The binder covers a stretch of β-strands and adjoining loops on a HotDog ACOT-type domain of human acetyl-coenzyme A thioesterase, a surface where hydrophobic side chains lie among charged ones.

Target sequence: APGEVVMSQAIQPAHATARGELSAGQLLKWIDTTACLAAEKHAGVSCVTASVDDIQFEETARVGQVITIKAKVTRAFSTSMEISIKVMVQDMLTGIEKLVSVAFSTFVAKPVG

Starting antibody Fv: VH: QVQLQESGPGLVKPSETLSLTCTVSGFYIDEYDYHWVRQAPGKGLEWLGVIFRGGGTEYNTPFTSRLTISVDTSKNQFSLKLSSVTAADTAVYYCAREEKRYFAHWGQGTLVTVSS VL: EIVLTQSPDFQSVTPKEKVTITCRASQSIIRYLHWYQQKPDQSPKLLIKHASTLESGIPSRFSGSGSGTDFTLTINSLEAEDAATYYCQQGLDLPFTFGQGTKLEIK

Structure prediction before any mutation:
Amino acid sequence: APGEVVMSQAIQPAHATARGELSAGQLLKWIDTTACLAAEKHAGVSCVTASVDDIQFEETARVGQVITIKAKVTRAFSTSMEISIKVMVQDMLTGIEKLVSVAFSTFVAKPVG
Amino acid sequence: QVQLQESGPGLVKPSETLSLTCTVSGFYIDEYDYHWVRQAPGKGLEWLGVIFRGGGTEYNTPFTSRLTISVDTSKNQFSLKLSSVTAADTAVYYCAREEKRYFAHWGQGTLVTVSS
Amino acid sequence: EIVLTQSPDFQSVTPKEKVTITCRASQSIIRYLHWYQQKPDQSPKLLIKHASTLESGIPSRFSGSGSGTDFTLTINSLEAEDAATYYCQQGLDLPFTFGQGTKLEIK
Repeated sequence: APGEVVMSQAIQPAHATARGELSAGQLLKWIDTTACLAAEKHAGVSCVTASVDDIQFEETARVGQVITIKAKVTRAFSTSMEISIKVMVQDMLTGIEKLVSVAFSTFVAKPVG
Repeated sequence: QVQLQESGPGLVKPSETLSLTCTVSGFYIDEYDYHWVRQAPGKGLEWLGVIFRGGGTEYNTPFTSRLTISVDTSKNQFSLKLSSVTAADTAVYYCAREEKRYFAHWGQGTLVTVSS
Repeated sequence: EIVLTQSPDFQSVTPKEKVTITCRASQSIIRYLHWYQQKPDQSPKLLIKHASTLESGIPSRFSGSGSGTDFTLTINSLEAEDAATYYCQQGLDLPFTFGQGTKLEIK
């Protein structure tokens, strides 16, 4: 979709807990990275995270699965913007994607000059 | 405490433009996002659209060609215009302030009847 | 667009009984599901936000549960004043959508 940034990641053991589940910290890092790219693409300048306004989890991803993170600007303000982030997990046996996490975050464009 | 109040004509002729205003008190309008929702007599709630702080808008798909939502920050008001109305547009129209993707604050609603 | 289907459409209930109303989403909305009460000639009143969080000022007999696609509003000891129509609303994606409503009457 126009204005959307998409990142895909194969989940490796280094990304996971001892139980093979994607760590929350790693997921949050990928969410923020993807969101920042969407904010900077929209603003045309460097942006910083001002807040994570909400995040909800439905289920955990595991080593061997692929996640896809989609981020886009959903609300634009003077120097700030809301980014919506959806995290999908693909079931490799069926090819079906499932929505497993959603986040909303606010980014602020840094002044040029 | 925030209060919202709808105002406008209660009767509109077919093919004309329905025009409503929501007056916001207790908070500055440019600090929140505001929505219009309607309810035809005896029917459920239908989301019409939103005006975001900063002035951007989004409209429900059936209304994209007929609906305009605008804001007047000097009067702390936002407005709805729905063109080319028919009897199907007869409804109670509510304005509402969005919190975190839900509506805790609603106006009292105003009935608009589309009739000759 | 995300469709919300409530069940039942109508229920006649004896005071002090437990009432359960369900809302099913056409796709996962995680926990972005909200419940409203609407009495005749009144605007909707928020009861439950984000599936299970009780709005300030709402009696504790109201509760909500669920995530993903299946959600439940529960009234644990129905009072006469609870006669109303109840709506669920999803707040994940625009357009925001509402269930068709559940009308609750007191026997």

All structures and binding effects described here are computed predictions, and none is measured. Binder residues carry H: for the heavy chain or L: for the light chain, numbered sequentially along each, and target residues have no prefix. Each step makes one or more swaps in the template, the best design so far.

At the start, L:Ile30 rests against Gln56, Glu58, Leu99 and Val102, while H:Glu58 and L:Leu94 have no lasting contact with the target. Do H:Glu58 to Lys, L:Ile30 to Phe and L:Leu94 to Glu make a better binder?

Yes, they are predicted to, and this design becomes the template. L:Phe30 keeps the old neighbours and adds Ser101, L:Glu94 forms a salt bridge with Arg75, and H:Lys58 grazes Thr74. Elsewhere, H:Lys100 pairs with Asp53, and L:Tyr32 moves its hydrogen bond from Asp54 to the Val102 backbone. The broader ring and new charge pairs may all contribute.

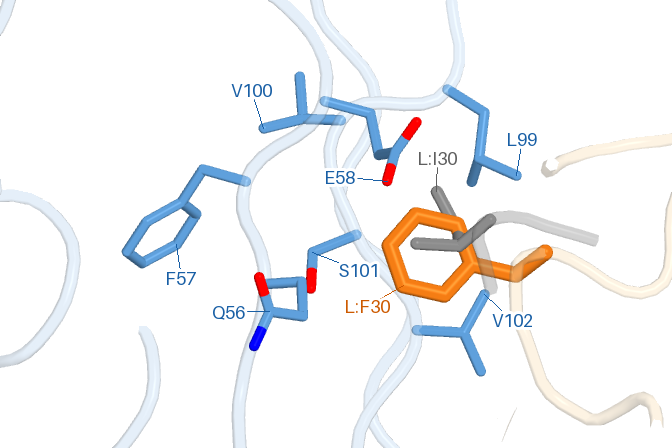
L:Ile30 to Phe beside Gln56, Glu58, Leu99, Ser101 and Val102, with the old side chain gray, the new one orange and the target's residues blue. These views use one predicted model apiece and draw its polar contacts as dashes; the text counts only contacts that most of the models share.

H:Phe52 lies against Arg75 and Phe77, H:Lys58 grazes Thr74, and H:Glu98 pairs with Arg75. Are H:Phe52 to Thr, H:Lys58 to Glu and H:Glu98 to Leu likely to hurt the interaction?

Yes, they are expected to hurt it, so the template stays. H:Thr52 reaches Arg75 but misses Phe77, H:Leu98 only brushes Arg75, and H:Glu58 has no steady partner. Losing both an aromatic ring and a countercharge around Arg75 is a plausible cause.

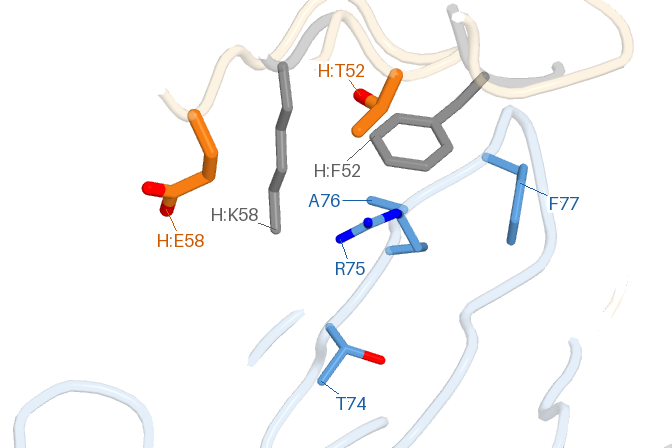
H:Phe52 to Thr and H:Lys58 to Glu, with Thr74, Arg75, Ala76 and Phe77.

H:Lys100 pairs with Asp53, H:Arg101 pairs with Glu82 and leans on Phe104, and L:Tyr32 contacts Val102 and Phe104. Is binding tighter, looser or the same with H:Lys100 to Asn, H:Arg101 to Met and L:Tyr32 to Val?

Looser, by prediction, and the swaps are dropped. The binder adopts a different pose, with H:Asn100 hydrogen-bonding to Thr74 and Glu82. All three new residues touch Phe104, which apparently cannot make up for the lost salt bridges and the tyrosine's hydrogen bond.

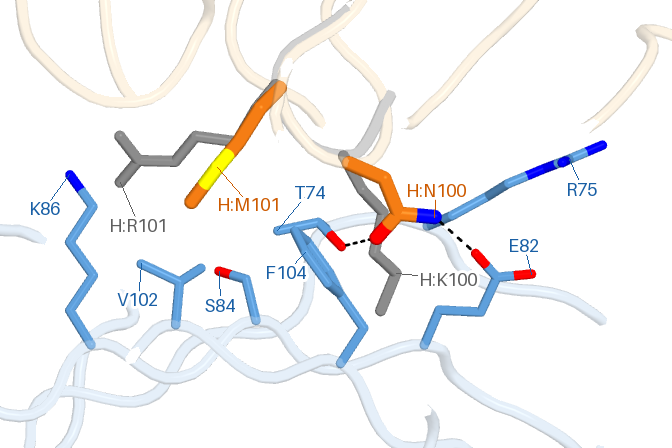
H:Lys100 to Asn and H:Arg101 to Met near Thr74, Glu82 and Phe104, with the old binder overlaid on the new pose.

H:Asp33 pairs with Arg75, H:Phe52 covers Arg75 and Phe77, and L:Phe30 spans Gln56, Glu58, Leu99, Ser101 and Val102. After H:Asp33 to Phe, H:Phe52 to Tyr and L:Phe30 to Val, does binding go down?

Yes, modelled binding goes down, and the template holds. H:Phe33 and H:Tyr52 both meet Arg75 and Phe77, but L:Val30 retains only Glu58 and Val102. Salt bridges from H:Asp33, H:Lys100 and L:Arg31 disappear. Thinner coverage by valine may matter, though this step cannot separate the swaps.

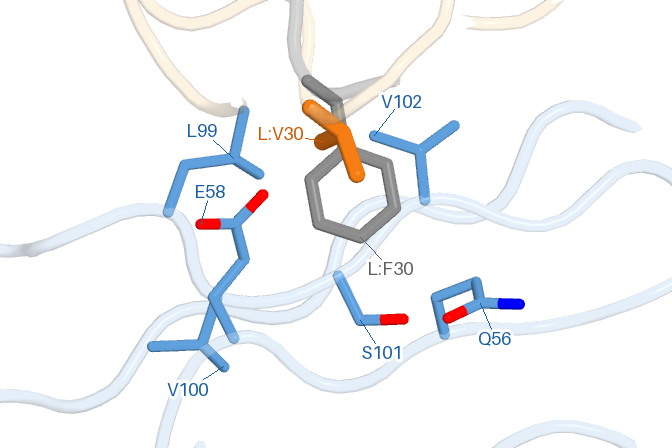
L:Phe30 to Val, with Gln56, Glu58, Leu99 and Val102.

H:Phe52 and H:Arg53 both touch Phe77, the former also Arg75, and L:Tyr32 hydrogen-bonds to the Val102 backbone. Would H:Phe52 to Glu, H:Arg53 to Glu and L:Tyr32 to Leu help or hurt?

Hurt, and badly, in the prediction, so none is kept. The pose shifts, with H:Glu52 pairing with Lys72 and H:Glu53 bonding to His42, while Arg75 loses its bridges to H:Asp33 and H:Glu98. L:Leu32 touches Val102 and Phe104 without the hydrogen bond. The new acids may draw their loop toward other partners.

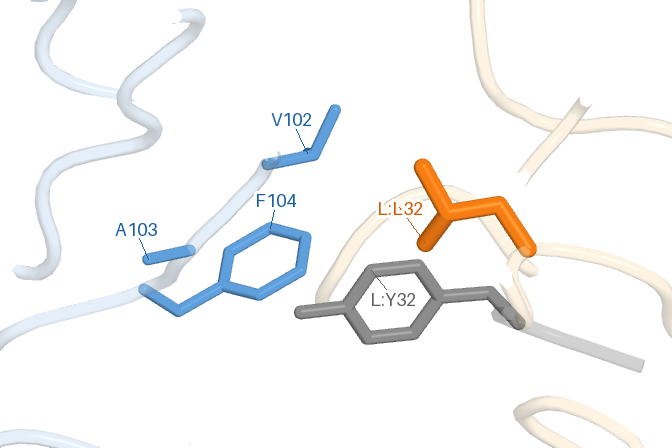
L:Tyr32 to Leu, with Val102, Ala103 and Phe104.

The rings of H:Phe52, L:Phe30 and L:Tyr32 lie over Arg75 and Phe77, the Leu99 patch, and Val102 and Phe104, respectively. Do H:Phe52 to Asp, L:Phe30 to Gly and L:Tyr32 to Phe raise binding?

They don't; they lower predicted binding sharply and are discarded. In a shifted pose, H:Asp52 skims Thr74 and Arg75, L:Gly30 scarcely reaches Leu99, and L:Phe32 keeps its neighbours without the hydrogen bond. H:Arg101 also parts from Glu82. Removing two rings probably leaves too little surface in contact.

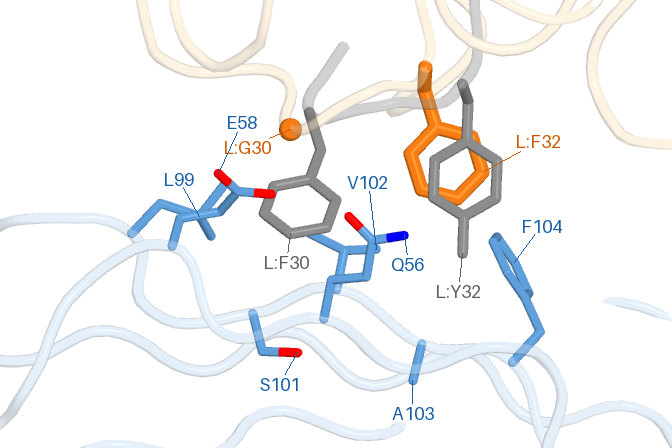
L:Phe30 to Gly and L:Tyr32 to Phe, with Gln56, Leu99, Val102 and Phe104.

H:Ile29, in the first heavy-chain binding loop, makes no regular contact with the target. Does H:Ile29 to Val make a better binder?

No, it is predicted to be about the same, and the template keeps isoleucine. Valine also stays clear of the target. H:Lys100 switches from Asp53 to Asp54 and L:Phe30 leaves Gln56, with little apparent net effect.

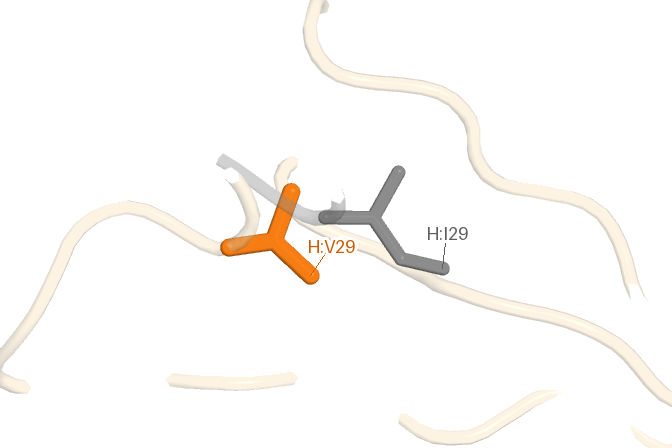
H:Ile29 to Val, with no target residue near enough to draw.

H:Arg101, in the third heavy-chain loop, pairs with Glu82 and leans on Phe104, but sits near the like charge of Arg75. Is H:Arg101 to Ile likely to hurt the interaction?

Yes, the predicted damage is large, and arginine stays. No reliable pose emerges, so new contacts cannot be described. This lone swap suggests that arginine's reach and its bridge to Glu82 outweigh any repulsion from Arg75.

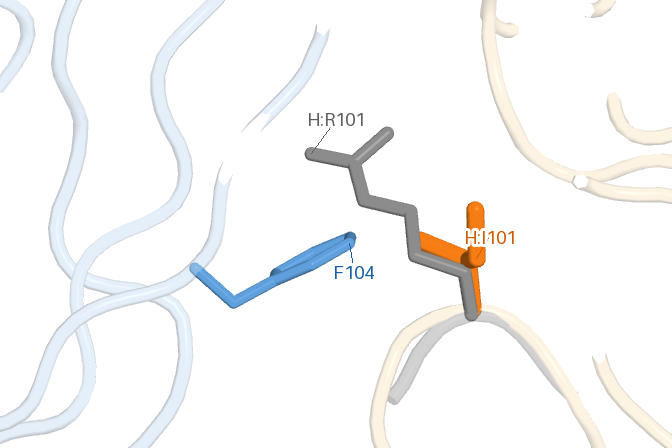
H:Arg101 to Ile beside Phe104, with the old binder overlaid on the new pose.

H:Asp30 and H:Glu31 have no steady target partners, while H:Phe52 rests on Arg75 and Phe77. What is the verdict on H:Asp30 to Ser, H:Glu31 to Lys and H:Phe52 to Tyr: tighter, looser or the same?

Tighter, as computed, and all three enter the template. H:Tyr52 has the same neighbours as phenylalanine, and the other two still make no lasting contact. The contacts do not explain the gain.

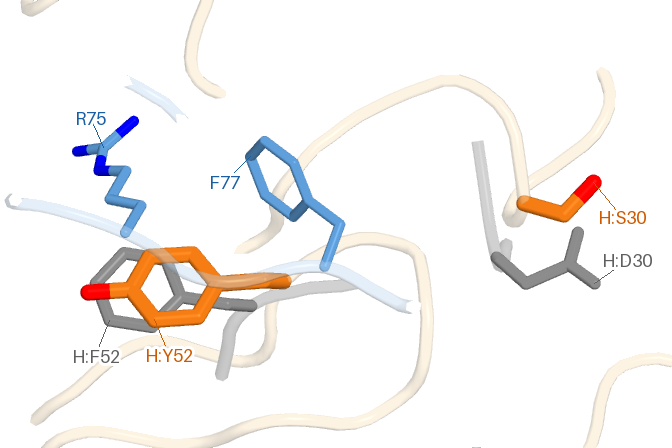
H:Phe52 to Tyr and H:Asp30 to Ser, with Arg75 and Phe77.

L:Ser28 brushes Leu99, L:Tyr32 contacts Val102 and Phe104, and L:Glu94 pairs with Arg75. After L:Ser28 to Leu, L:Tyr32 to Phe and L:Glu94 to Asp, does binding go down?

Yes, predicted binding falls steeply, leaving the template unchanged. The binder cannot be placed with confidence. Two of the swaps look conservative, but phenylalanine lacks tyrosine's hydrogen-bonding hydroxyl, and aspartate may be too short to reach Arg75. The added bulk of L:Leu28 could also matter.

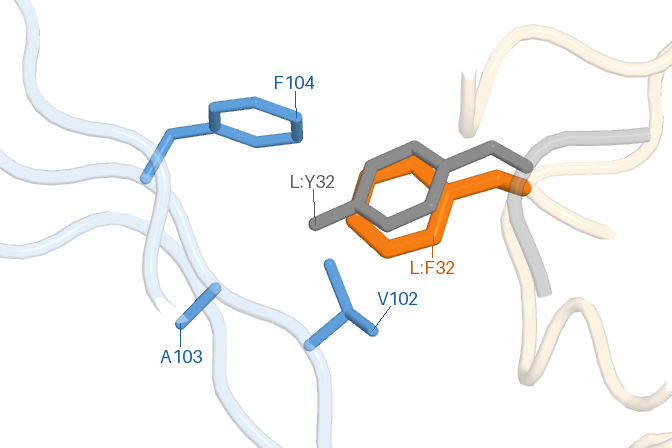
L:Tyr32 to Phe, with Val102, Ala103 and Phe104.

H:Asp33 pairs with Arg75, L:Phe30 covers the Leu99 patch, and L:Tyr32 sits on Val102 and Phe104. Would H:Asp33 to Phe, L:Phe30 to Val and L:Tyr32 to Leu help or hurt?

They are expected to hurt, and are set aside. H:Phe33 meets Arg75 and Phe77, but L:Val30 loses Gln56 and Val102, and L:Leu32 loses Phe104 and the backbone hydrogen bond. L:Arg31 also separates from Gln56 and loses its bridge to Glu58. Smaller side chains seem to loosen this whole light-chain loop.

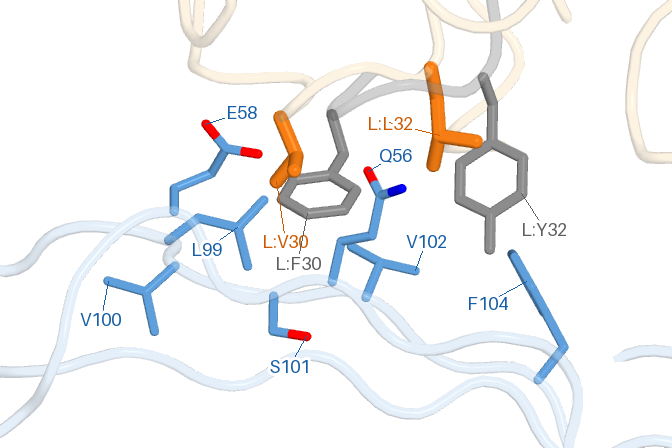
L:Phe30 to Val and L:Tyr32 to Leu, with Gln56, Glu58, Leu99, Val102 and Phe104.

L:Phe30 and L:Tyr32 cover the strand from Leu99 to Phe104, and L:Glu94 pairs with Arg75. Do L:Phe30 to Leu, L:Tyr32 to Phe and L:Glu94 to Leu raise binding?

They don't; computed binding drops, and the template stands. The pose shifts, L:Leu30 misses Leu99, and L:Phe32 gains Asp54 and Gln56 but loses the bond to Val102. L:Leu94 has no stable partner, and Arg75 also loses its bridges to H:Asp33 and H:Glu98. Breaking up that acidic cluster is a likely cost.

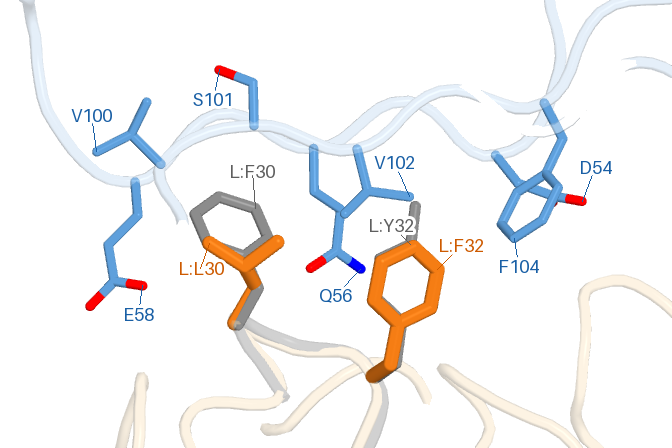
L:Phe30 to Leu and L:Tyr32 to Phe near Asp54, Gln56, Val102 and Phe104, with the old binder overlaid on the new pose.

H:Asp33 forms a salt bridge with Arg75. Does H:Asp33 to Asn make a better binder?

Yes, it is predicted to, and the swap joins the template. H:Asn33 gives up the bridge and only lightly touches Arg75 and Phe77, so the contacts alone do not explain the result. With H:Glu98 and L:Glu94 already pairing with Arg75, another acid may cost more to strip of water than it returns.

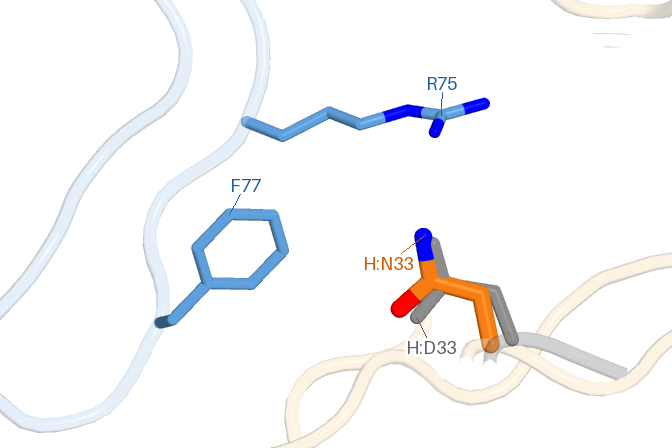
H:Asp33 to Asn, with Arg75 and Phe77.

H:Tyr52 rests against Arg75 and Phe77. Is H:Tyr52 to Asp likely to hurt the interaction?

Yes, severely, according to the prediction, and tyrosine is retained. No dependable pose is found. An acid might seem a natural partner for Arg75, but this isolated swap suggests that the site prefers a broad ring able to lie against both arginine and phenylalanine.

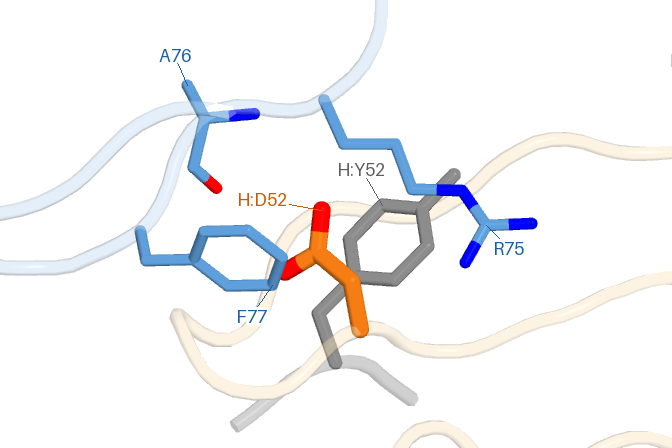
H:Tyr52 to Asp, with Arg75, Ala76 and Phe77.

H:Asn33 brushes Arg75 and Phe77, H:Arg101 engages Glu82 and Phe104, and L:Tyr32 contacts Val102 and Phe104. Is binding tighter, looser or the same with H:Asn33 to Asp, H:Arg101 to Ile and L:Tyr32 to Phe?

Much looser, as modelled, so the template stays. The pose is too uncertain to give contacts. Earlier single swaps favor both H:Asn33 and H:Arg101 over these replacements, so the loss says little about L:Phe32 itself.

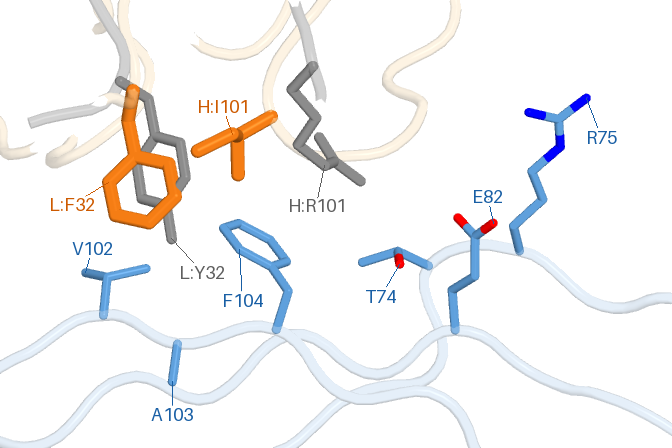
L:Tyr32 to Phe and H:Arg101 to Ile, with Arg75, Glu82, Val102 and Phe104.

H:Tyr52 covers Arg75 and Phe77, H:Arg101 engages Glu82 and Phe104, and L:Arg31 touches Gln56 and pairs with Glu58. After H:Tyr52 to Glu, H:Arg101 to Leu and L:Arg31 to His, does binding go down?

Yes, predicted binding goes far down, and nothing carries forward. The binder has no trustworthy placement. Losing an aromatic contact along with both arginines' charge pairs probably weakens several parts of the interface at once.

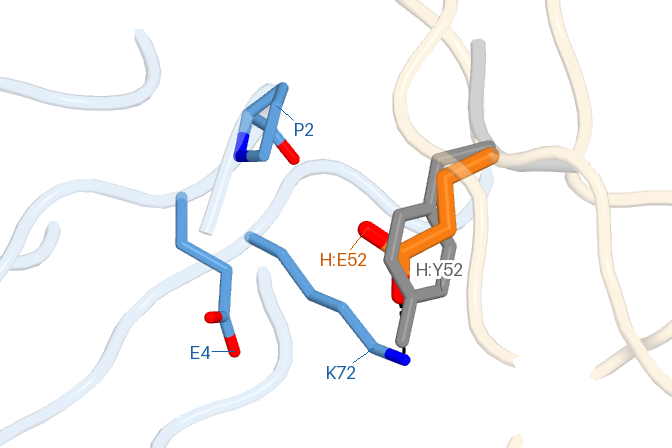
H:Tyr52 to Glu near Pro2, Glu4 and Lys72, with the old binder overlaid on the new pose.

H:Tyr52 lies on Arg75 and Phe77, H:Arg53 on Phe77, and L:Phe30 on the Leu99 patch. Would H:Tyr52 to Gly, H:Arg53 to Met and L:Phe30 to Tyr help or hurt?

Hurt, by a wide predicted margin, and the swaps are left out. Where the binder sits is again unclear. Glycine removes the ring beside Phe77, a likely cause given the other non-aromatic replacements there, though the remaining two swaps are not tested alone.

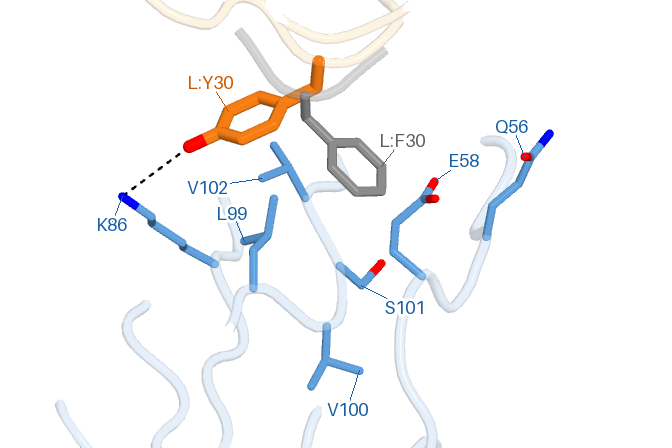
L:Phe30 to Tyr, with Gln56, Glu58, Lys86, Leu99 and Val102.

The best design overall is the template reached with H:Asp33 to Asn, and it is predicted to bind far better than the start, with a confidently modelled interface. It also carries H:Asp30 to Ser, H:Glu31 to Lys, H:Phe52 to Tyr, H:Glu58 to Lys, L:Ile30 to Phe and L:Leu94 to Glu.

Final sequence: VH: QVQLQESGPGLVKPSETLSLTCTVSGFYISKYNYHWVRQAPGKGLEWLGVIYRGGGTKYNTPFTSRLTISVDTSKNQFSLKLSSVTAADTAVYYCAREEKRYFAHWGQGTLVTVSS VL: EIVLTQSPDFQSVTPKEKVTITCRASQSIFRYLHWYQQKPDQSPKLLIKHASTLESGIPSRFSGSGSGTDFTLTINSLEAEDAATYYCQQGLDEPFTFGQGTKLEIK

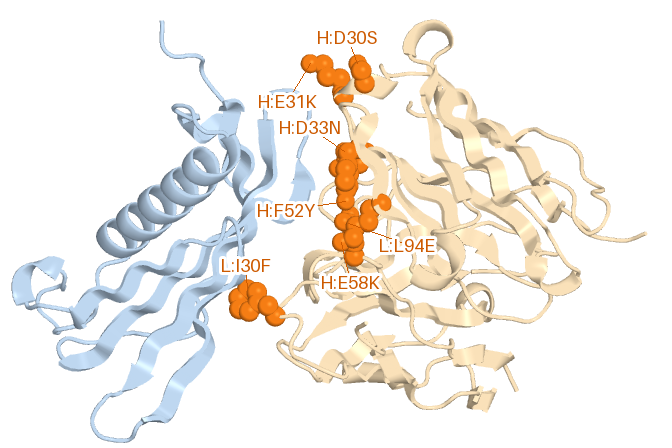
The whole final complex, with the target pale blue, the binder pale orange and the side chains that differ from the start as orange spheres.

What does this target want from a binder?

The predictions most clearly favor an aromatic ring at H:52, against Arg75 and Phe77, and arginine at H:101, reaching Glu82 and Phe104. Around Arg75 they favor glutamates at H:98 and L:94, on evidence from combined swaps, and neutral asparagine over aspartate at H:33. Combined swaps also point to phenylalanine at L:30 over the Leu99 patch, tyrosine at L:32 bonding to the Val102 backbone, and positive side chains at H:100 and L:31 facing Asp53 and Glu58.

The predictions argue against small or acidic residues at H:52, hydrophobic substitutes for H:Arg101 or the two glutamates, and shrinking L:Phe30 or L:Tyr32. They favor broad rings on this surface, with charges placed where the target still lacks a partner.